# Mutating a nanobody against an ArsR family regulator

Target, a bacterial ArsR family transcriptional regulator: MLEVLFGSKNAERVLQYLLSKESGYIREIAQFYEVSPSVIKKQLDKFELANIIVGKNLANIRMYELNKRYAFYEELVALLKKARSTYSDEERMKLIRKKRTRPRANNKPLIMRNKNEK

Starting nanobody: EVQLVESGGGLVQAGGSLRLFCAASGFTVSSYIMAWLRQAPGKRREWVADIDSDGTTYYADSVKDRFTISRDNAKNTVSLQMNSLKPEDTAIYFCAREGDNDDGGGAYAEHGMAYWGQGTQVTVSS

A model of the two together, with the target as the first chain:
């Protein structure tokens, strides 16, 4: 819906995810949309550089959220909500559904990562 | 004109190795996200690995620690080293490039990839 304005479908996707799910990291956003993690990382890096989102390192994961101090935060949220209201019921419900609360990292220990995932 | 040509596929025994190559023309591979995807018979095409312009790589859980994506900027190629192959790795393997944001919509194909090669068959026998 907004991909022409944001320059890509994945740009809209990451913002919609962070609006609806409140926070996210690269792999879970990529899994949600069934796309490669690198295309999600590219969009997150772009928005973080512009201070539209903020990231915080938690263990070996960088967690992102919309920056409530972004100068046009309220306008961006309003635009994203309007676009989301035009999605199919299935797409909208997938976004609005609250993330499941899990035991810490699905009871997984710290995952050994390739150095390439900065 | 963007072109991607895969090679190196073939028949291999379980536990063996293959190296796939993707020759790119019309653009510089180091400037874009490049990916390998695969499609097994009767299944949807799945993402396998990608490499970003800064050298960052990601792998699907099913291939992590067995497959390695790399690029050779001098030859303008991307490769996929596949070790410890299993019968479930049998698929057509595709090289792909991310879409171009300035392209006005060409960026929005499957898995964020807009340009695709014809694919190379990999068959792993038990």

The site centres on the target's Glu34–Ser36 loop and the following helix, which carries Pro37, Ser38, Val39, Lys41 and Lys42. Binder Ile33, Trp47 and Tyr58 rest against this stretch, and binder Asp50 hydrogen-bonds to its serines. Salt bridges join binder Asp52 and Asp54 to target Lys41, binder Glu98 to target Lys42, binder Asp61 to target Arg27, and binder Arg44 to target Glu34.

All structures and outcomes here are computed, with no measurements behind them. Numbering is sequential along each chain and follows no antibody scheme. Each variant is made from and compared with the working design, the best so far.

## CDR2 and the target helix

Does mutating binder tyrosine 58 to valine make a better binder?

Prediction: No, a far worse one. Tyr58 lies against target Ile26, Pro37, Ser38 and Lys41, whereas the valine variant has no reliably modelled pose. A short, branched side chain probably cannot span the surface that the ring covers.

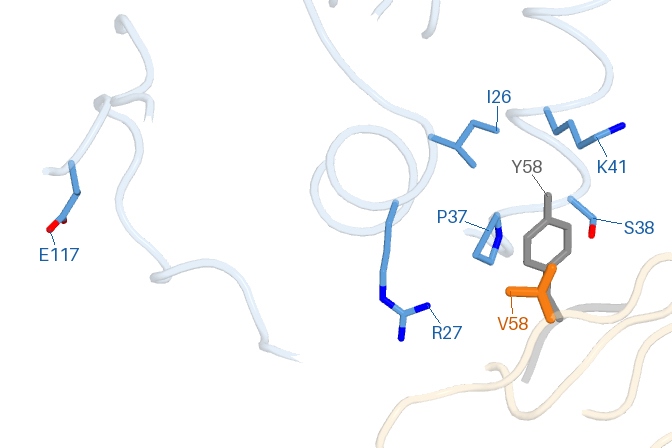
Tyrosine 58 to valine beside target Ile26, Pro37, Ser38 and Lys41, with the old side chain gray, the new one orange and the target blue. These views use one predicted model apiece and draw its polar contacts as dashes; the text follows the consensus of the predictions, so the two can differ.

Consider mutating binder aspartate 50 to glutamate, threonine 57 to aspartate and tyrosine 59 to phenylalanine. Does this raise, lower or preserve binding?

Prediction: Lowers it sharply, leaving no dependable pose. Asp50 hydrogen-bonds to target Ser36 and Ser38, Tyr59 bonds through its backbone to target Arg27, and Thr57 has no stable contact. The longer glutamate may disturb the serine bonds, but its effect is not isolated.

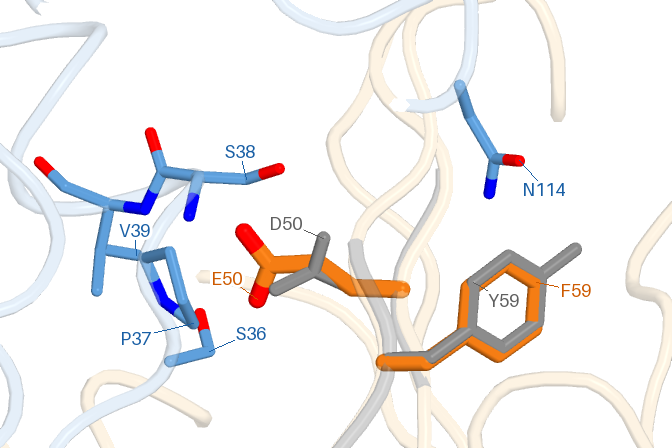
Aspartate 50 to glutamate and tyrosine 59 to phenylalanine, overlaid on the earlier pose, with target Ser36, Pro37 and Ser38.

Can mutating binder threonine 56 to asparagine be regarded as beneficial?

Prediction: Yes, and this becomes the working design. Thr56 grazes target Ser38 and Lys41, while Asn56 grazes only Lys41. The pose shifts, and the binder loses Asp54's salt bridge to target Lys41, Tyr58's packing against target Ile26 and Glu98's against target Lys42. These contacts do not explain the gain.

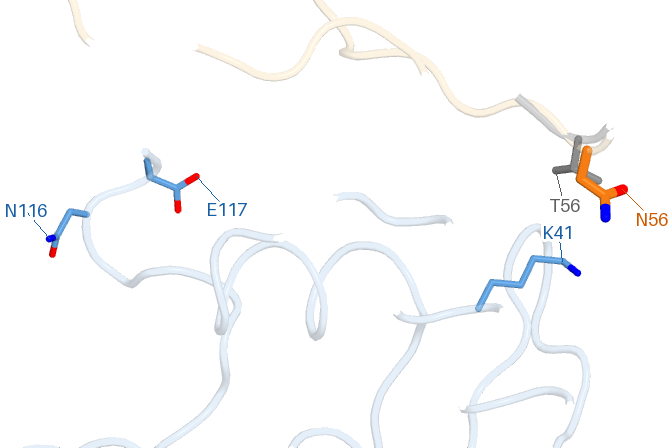
Threonine 56 to asparagine near target Lys41, Asn116 and Glu117.

## CDR3 and CDR2 across the site

What verdict would you give binder alanine 107 to lysine together with glycine 112 to tyrosine?

Prediction: Unfavourable; binding goes down. Position 107 trades a faint contact with target Lys9 for faint ones with Glu34 and Val35. Gly112 skims target Val35 and Val39, whereas Tyr112 presses on Ser36. In the shifted pose, binder Ile33 stops packing against target Lys42, and binder His111 loses its backbone hydrogen bond with target Ser36. Binder Asp54 regains target Lys41 but nears the like-charged target Asp45. The added bulk may displace the binder.

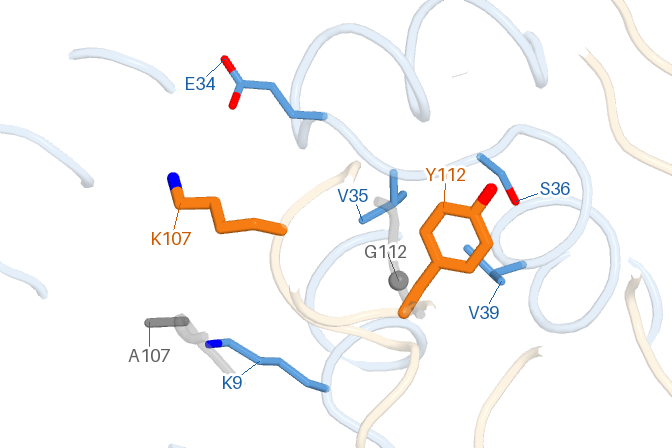
Glycine 112 to tyrosine and alanine 107 to lysine, with target Lys9, Glu34, Val35 and Ser36.

Does mutating binder asparagine 101 to tyrosine improve the binder?

Prediction: No, it makes it worse. A glancing contact with target Gly7 becomes real packing, so the contacts leave the decline unexplained. More contact need not mean better predicted binding.

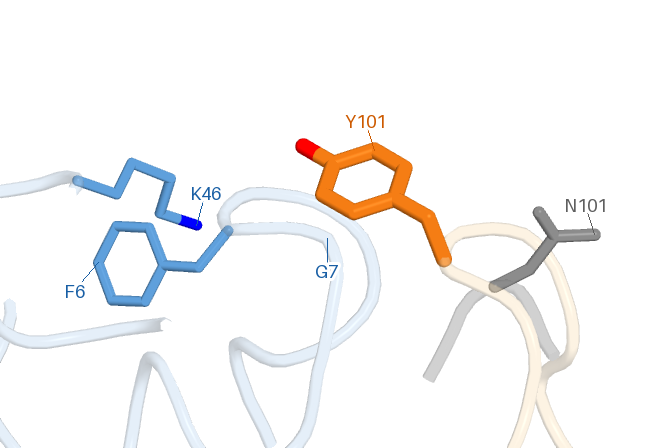
Asparagine 101 to tyrosine near target Phe6, Gly7 and Lys46.

Consider binder aspartate 52 to isoleucine, asparagine 56 to arginine and histidine 111 to phenylalanine. Does binding rise, fall or hold?

Prediction: It falls steeply, and no convincing complex emerges. Beforehand, Asp52 pairs with target Lys41, Asn56 brushes that lysine, and His111 bonds backbone to backbone with target Ser36. Removing a negative charge and adding a positive one beside a lysine is plausibly costly, though no single mutation can be blamed.

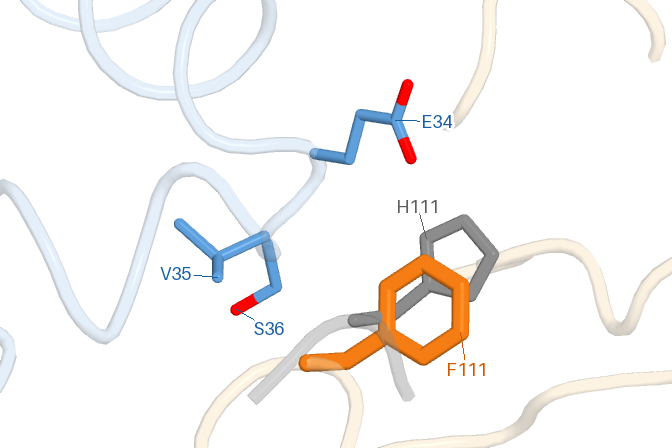
Histidine 111 to phenylalanine beside target Glu34, Val35 and Ser36.

Is it beneficial to mutate binder aspartate 50 to serine, glycine 106 to glutamate and histidine 111 to leucine?

Prediction: No, it is strongly detrimental, and the binder cannot be placed reliably. Gly106 has no lasting contact to lose, and leucine could in principle keep His111's backbone bond to target Ser36. Suspicion therefore falls, without proof, on losing the Asp50 carboxylate that holds target Ser36 and Ser38.

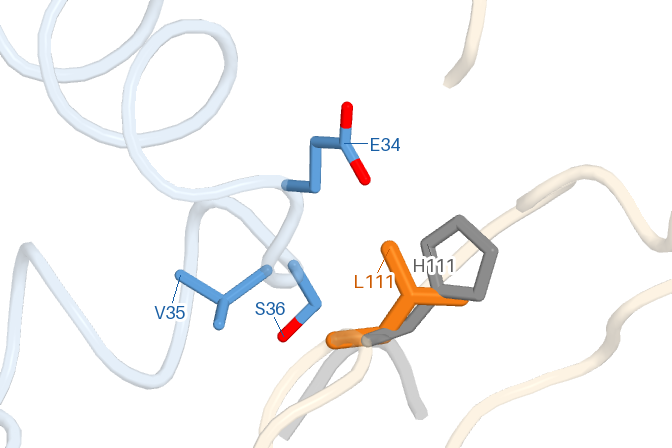
Histidine 111 to leucine, overlaid on the earlier pose, beside target Glu34, Val35 and Ser36.

How would you judge binder asparagine 56 to glutamate, glycine 105 to asparagine and glycine 112 to glutamate?

Prediction: Very unfavourable; binding drops greatly, with no trustworthy pose. The original contacts are light: Asn56 with target Lys41, Gly105 with target Lys9, and Gly112 with target Val35 and Val39. A charge beside those valines may be unwelcome, or CDR3 may need glycine's flexibility.

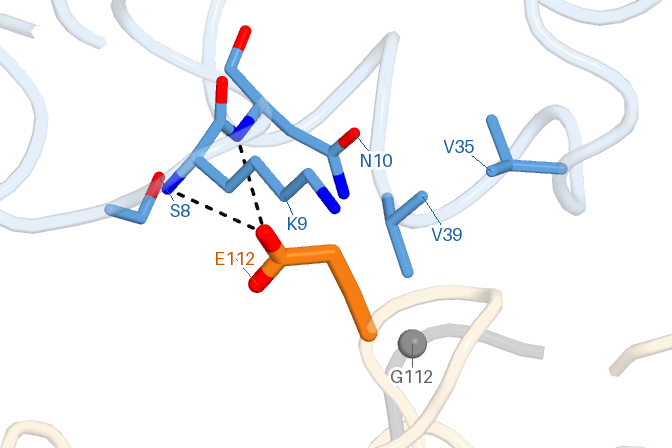
Glycine 112 to glutamate near target Lys9, Asn10, Val35 and Val39.

Does mutating binder glycine 106 to serine make a better binder?

Prediction: No, it is about the same, and glycine stays. Gly106 makes no consistent contact and Ser106 only grazes target Lys9, suggesting that a small polar group matters little here.

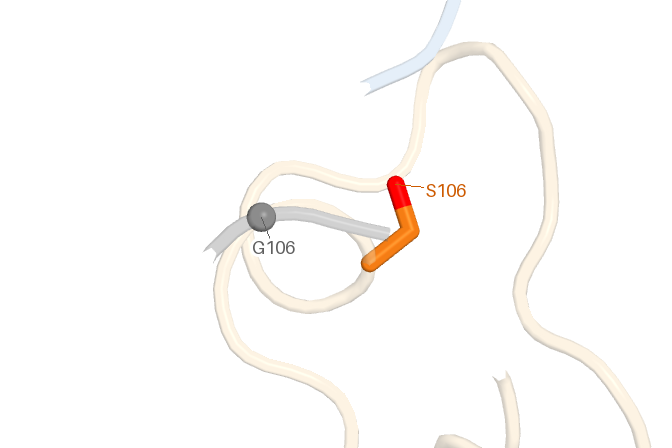
Glycine 106 to serine, with the old binder overlaid on the new pose and no target residue close enough to draw.

Consider binder histidine 111 to aspartate. Does it raise, lower or preserve binding?

Prediction: Roughly preserves it, and the mutation is not kept. The backbone bond with target Ser36 gives way to light contacts with Asn10, Val35 and Val39. As the pose shifts, binder Ala107 gains a backbone hydrogen bond with target Lys9, and binder Tyr108 settles against target Glu3 and Val4. These gains may offset the loss.

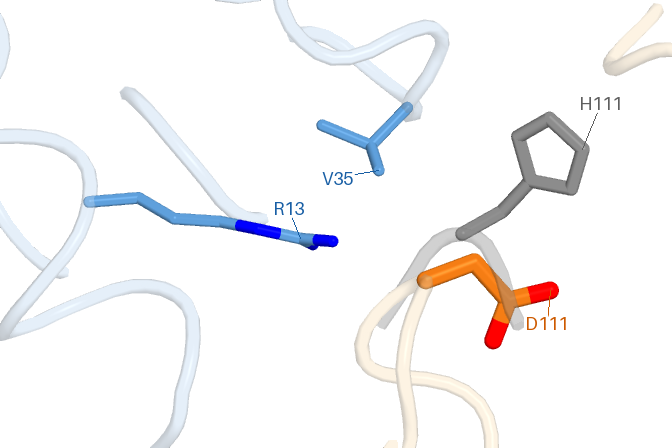
Histidine 111 to aspartate near target Arg13 and Val35, with the old binder overlaid on the new pose.

## The helix face and its margins

Can mutating binder tyrosine 58 to phenylalanine be regarded as beneficial?

Prediction: Yes, and Phe58 joins Asn56 in the working design. The ring keeps target Pro37, Ser38 and Lys41 and recovers Ile26, while binder Trp47 gains packing against target Arg27. Taken with the valine result, this suggests that the largely nonpolar patch suits a full ring, preferably without the hydroxyl.

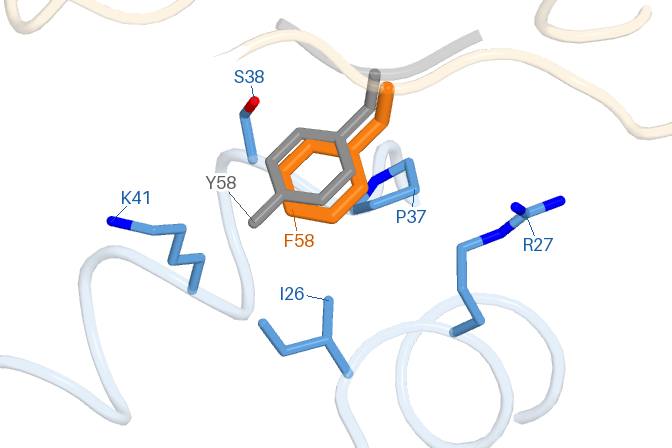
Tyrosine 58 to phenylalanine among target Ile26, Arg27, Pro37, Ser38 and Lys41.

What verdict would you give binder isoleucine 51 to histidine, asparagine 101 to tyrosine and glycine 104 to tyrosine?

Prediction: Strongly unfavourable; binding goes far down. Position 51 loses its slight touch on target Ser38, and position 101 still only skims target Gly7. Tyr104 lies against target Val4 and Gly7, where glycine merely brushed Glu3. Meanwhile, binder Trp47 and Phe58 lose their packing against target Arg27 and Ile26 respectively, and binder His111 loses its bond to target Ser36. Peripheral packing seems to come at the centre's expense.

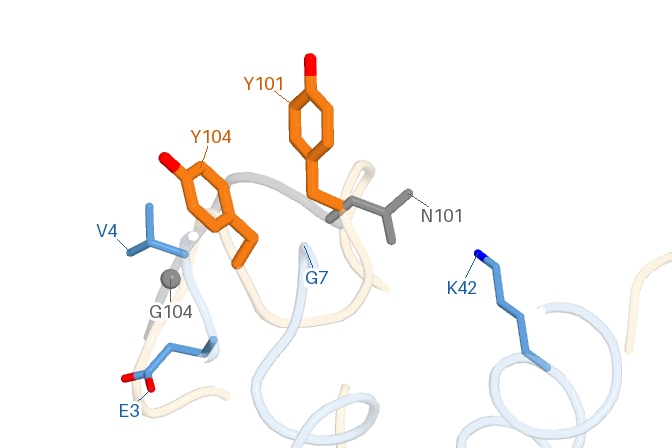
Glycine 104 to tyrosine and asparagine 101 to tyrosine, with target Glu3, Val4, Gly7 and Lys42.

Does mutating binder aspartate 50 to tyrosine, aspartate 52 to tyrosine and glycine 112 to phenylalanine make a better binder?

Prediction: No, a much worse one, without a credible pose. Rings replace the carboxylates that engage target Ser36, Ser38 and Lys41, as well as the glycine beside target Val35 and Val39. Both crowding and lost polar bonds could contribute.

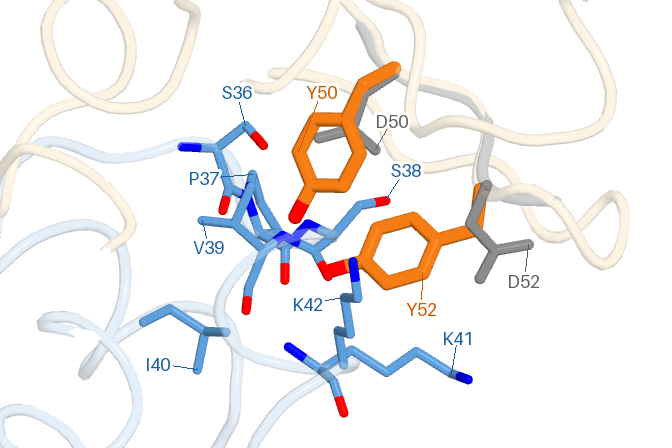
Aspartates 50 and 52 to tyrosine, overlaid on the earlier pose, with target Ser36, Ser38 and Lys41.

## CDR3 along the target loop and helix

Consider binder glycine 104 to aspartate with histidine 111 to tryptophan. Does this raise, lower or preserve binding?

Prediction: Raises it, and both mutations are carried forward. Trp111 keeps the backbone bond with target Ser36 and replaces histidine's hydrogen bond to the target Glu34 backbone with packing against Glu34 and Val35. Position 104 loses its faint contact with target Glu3, and binder Trp47 its packing against target Arg27. The broad indole is a plausible source of the gain, but neither mutation is tested alone.

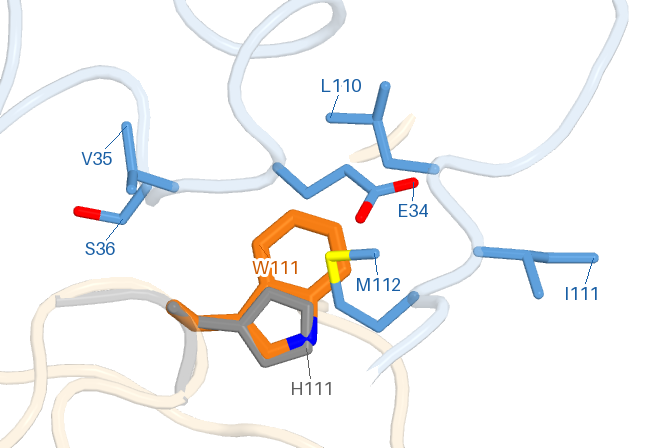
Histidine 111 to tryptophan beside target Glu34, Val35 and Ser36, with the old binder overlaid on the new pose.

Is it beneficial to mutate binder threonine 57 to isoleucine, glutamate 98 to aspartate and tyrosine 108 to serine?

Prediction: Yes, and all three are kept. The shorter Asp98 retains the salt bridge with target Lys42, while positions 57 and 108 make no persistent contact before or after. Binder Trp47 regains target Arg27, but the contacts do not reveal which mutation helps.

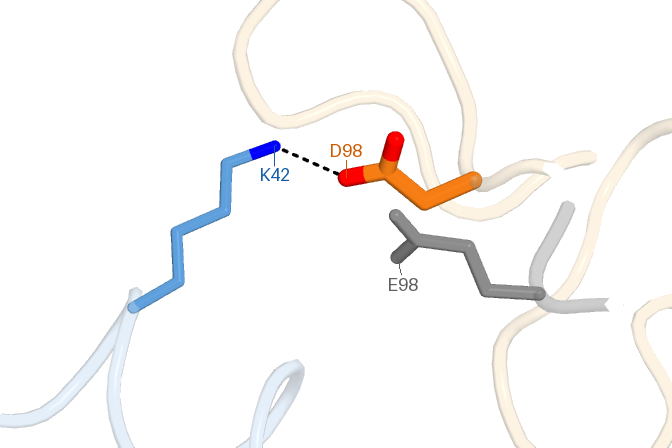
Glutamate 98 to aspartate beside target Lys42.

## The whole interface

That variant is the best overall, with a confidently modelled interface and far better predicted binding than the start. It carries Asn56, Ile57, Phe58, Asp98, Asp104, Ser108 and Trp111.

Final nanobody: EVQLVESGGGLVQAGGSLRLFCAASGFTVSSYIMAWLRQAPGKRREWVADIDSDGNIFYADSVKDRFTISRDNAKNTVSLQMNSLKPEDTAIYFCARDGDNDDDGGASAEWGMAYWGQGTQVTVSS

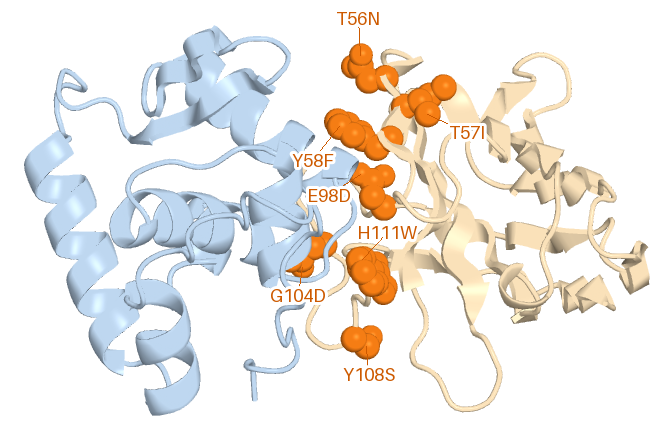
The final complex, with the target pale blue, the binder pale orange and side chains that differ from the start as orange spheres.

The predictions favour nonpolar packing around a polar centre. Binder Phe58 covers target Ile26, Arg27, Pro37, Ser38 and Lys41, with binder Ile33 and Trp47 on the same helix. Binder Trp111 covers target Glu34 and Val35 while its backbone bonds to Ser36, and binder Asp50 holds target Ser36 and Ser38.

They also favour complementary charges. In the final model, binder Asp52, Asp61, Asp98 and Asp102 meet target Lys41, Arg27, Lys42 and Lys46 respectively, and binder Arg44 meets target Glu34. Binder Asp104 now hydrogen-bonds to target Asn10.

On the binder, the predictions disfavour valine at 58 and tyrosine at 101, each tested alone. They also favour leaving Asp50, Asp52 and Gly112 in place: every variant replacing one of them fares worse, although always alongside other mutations.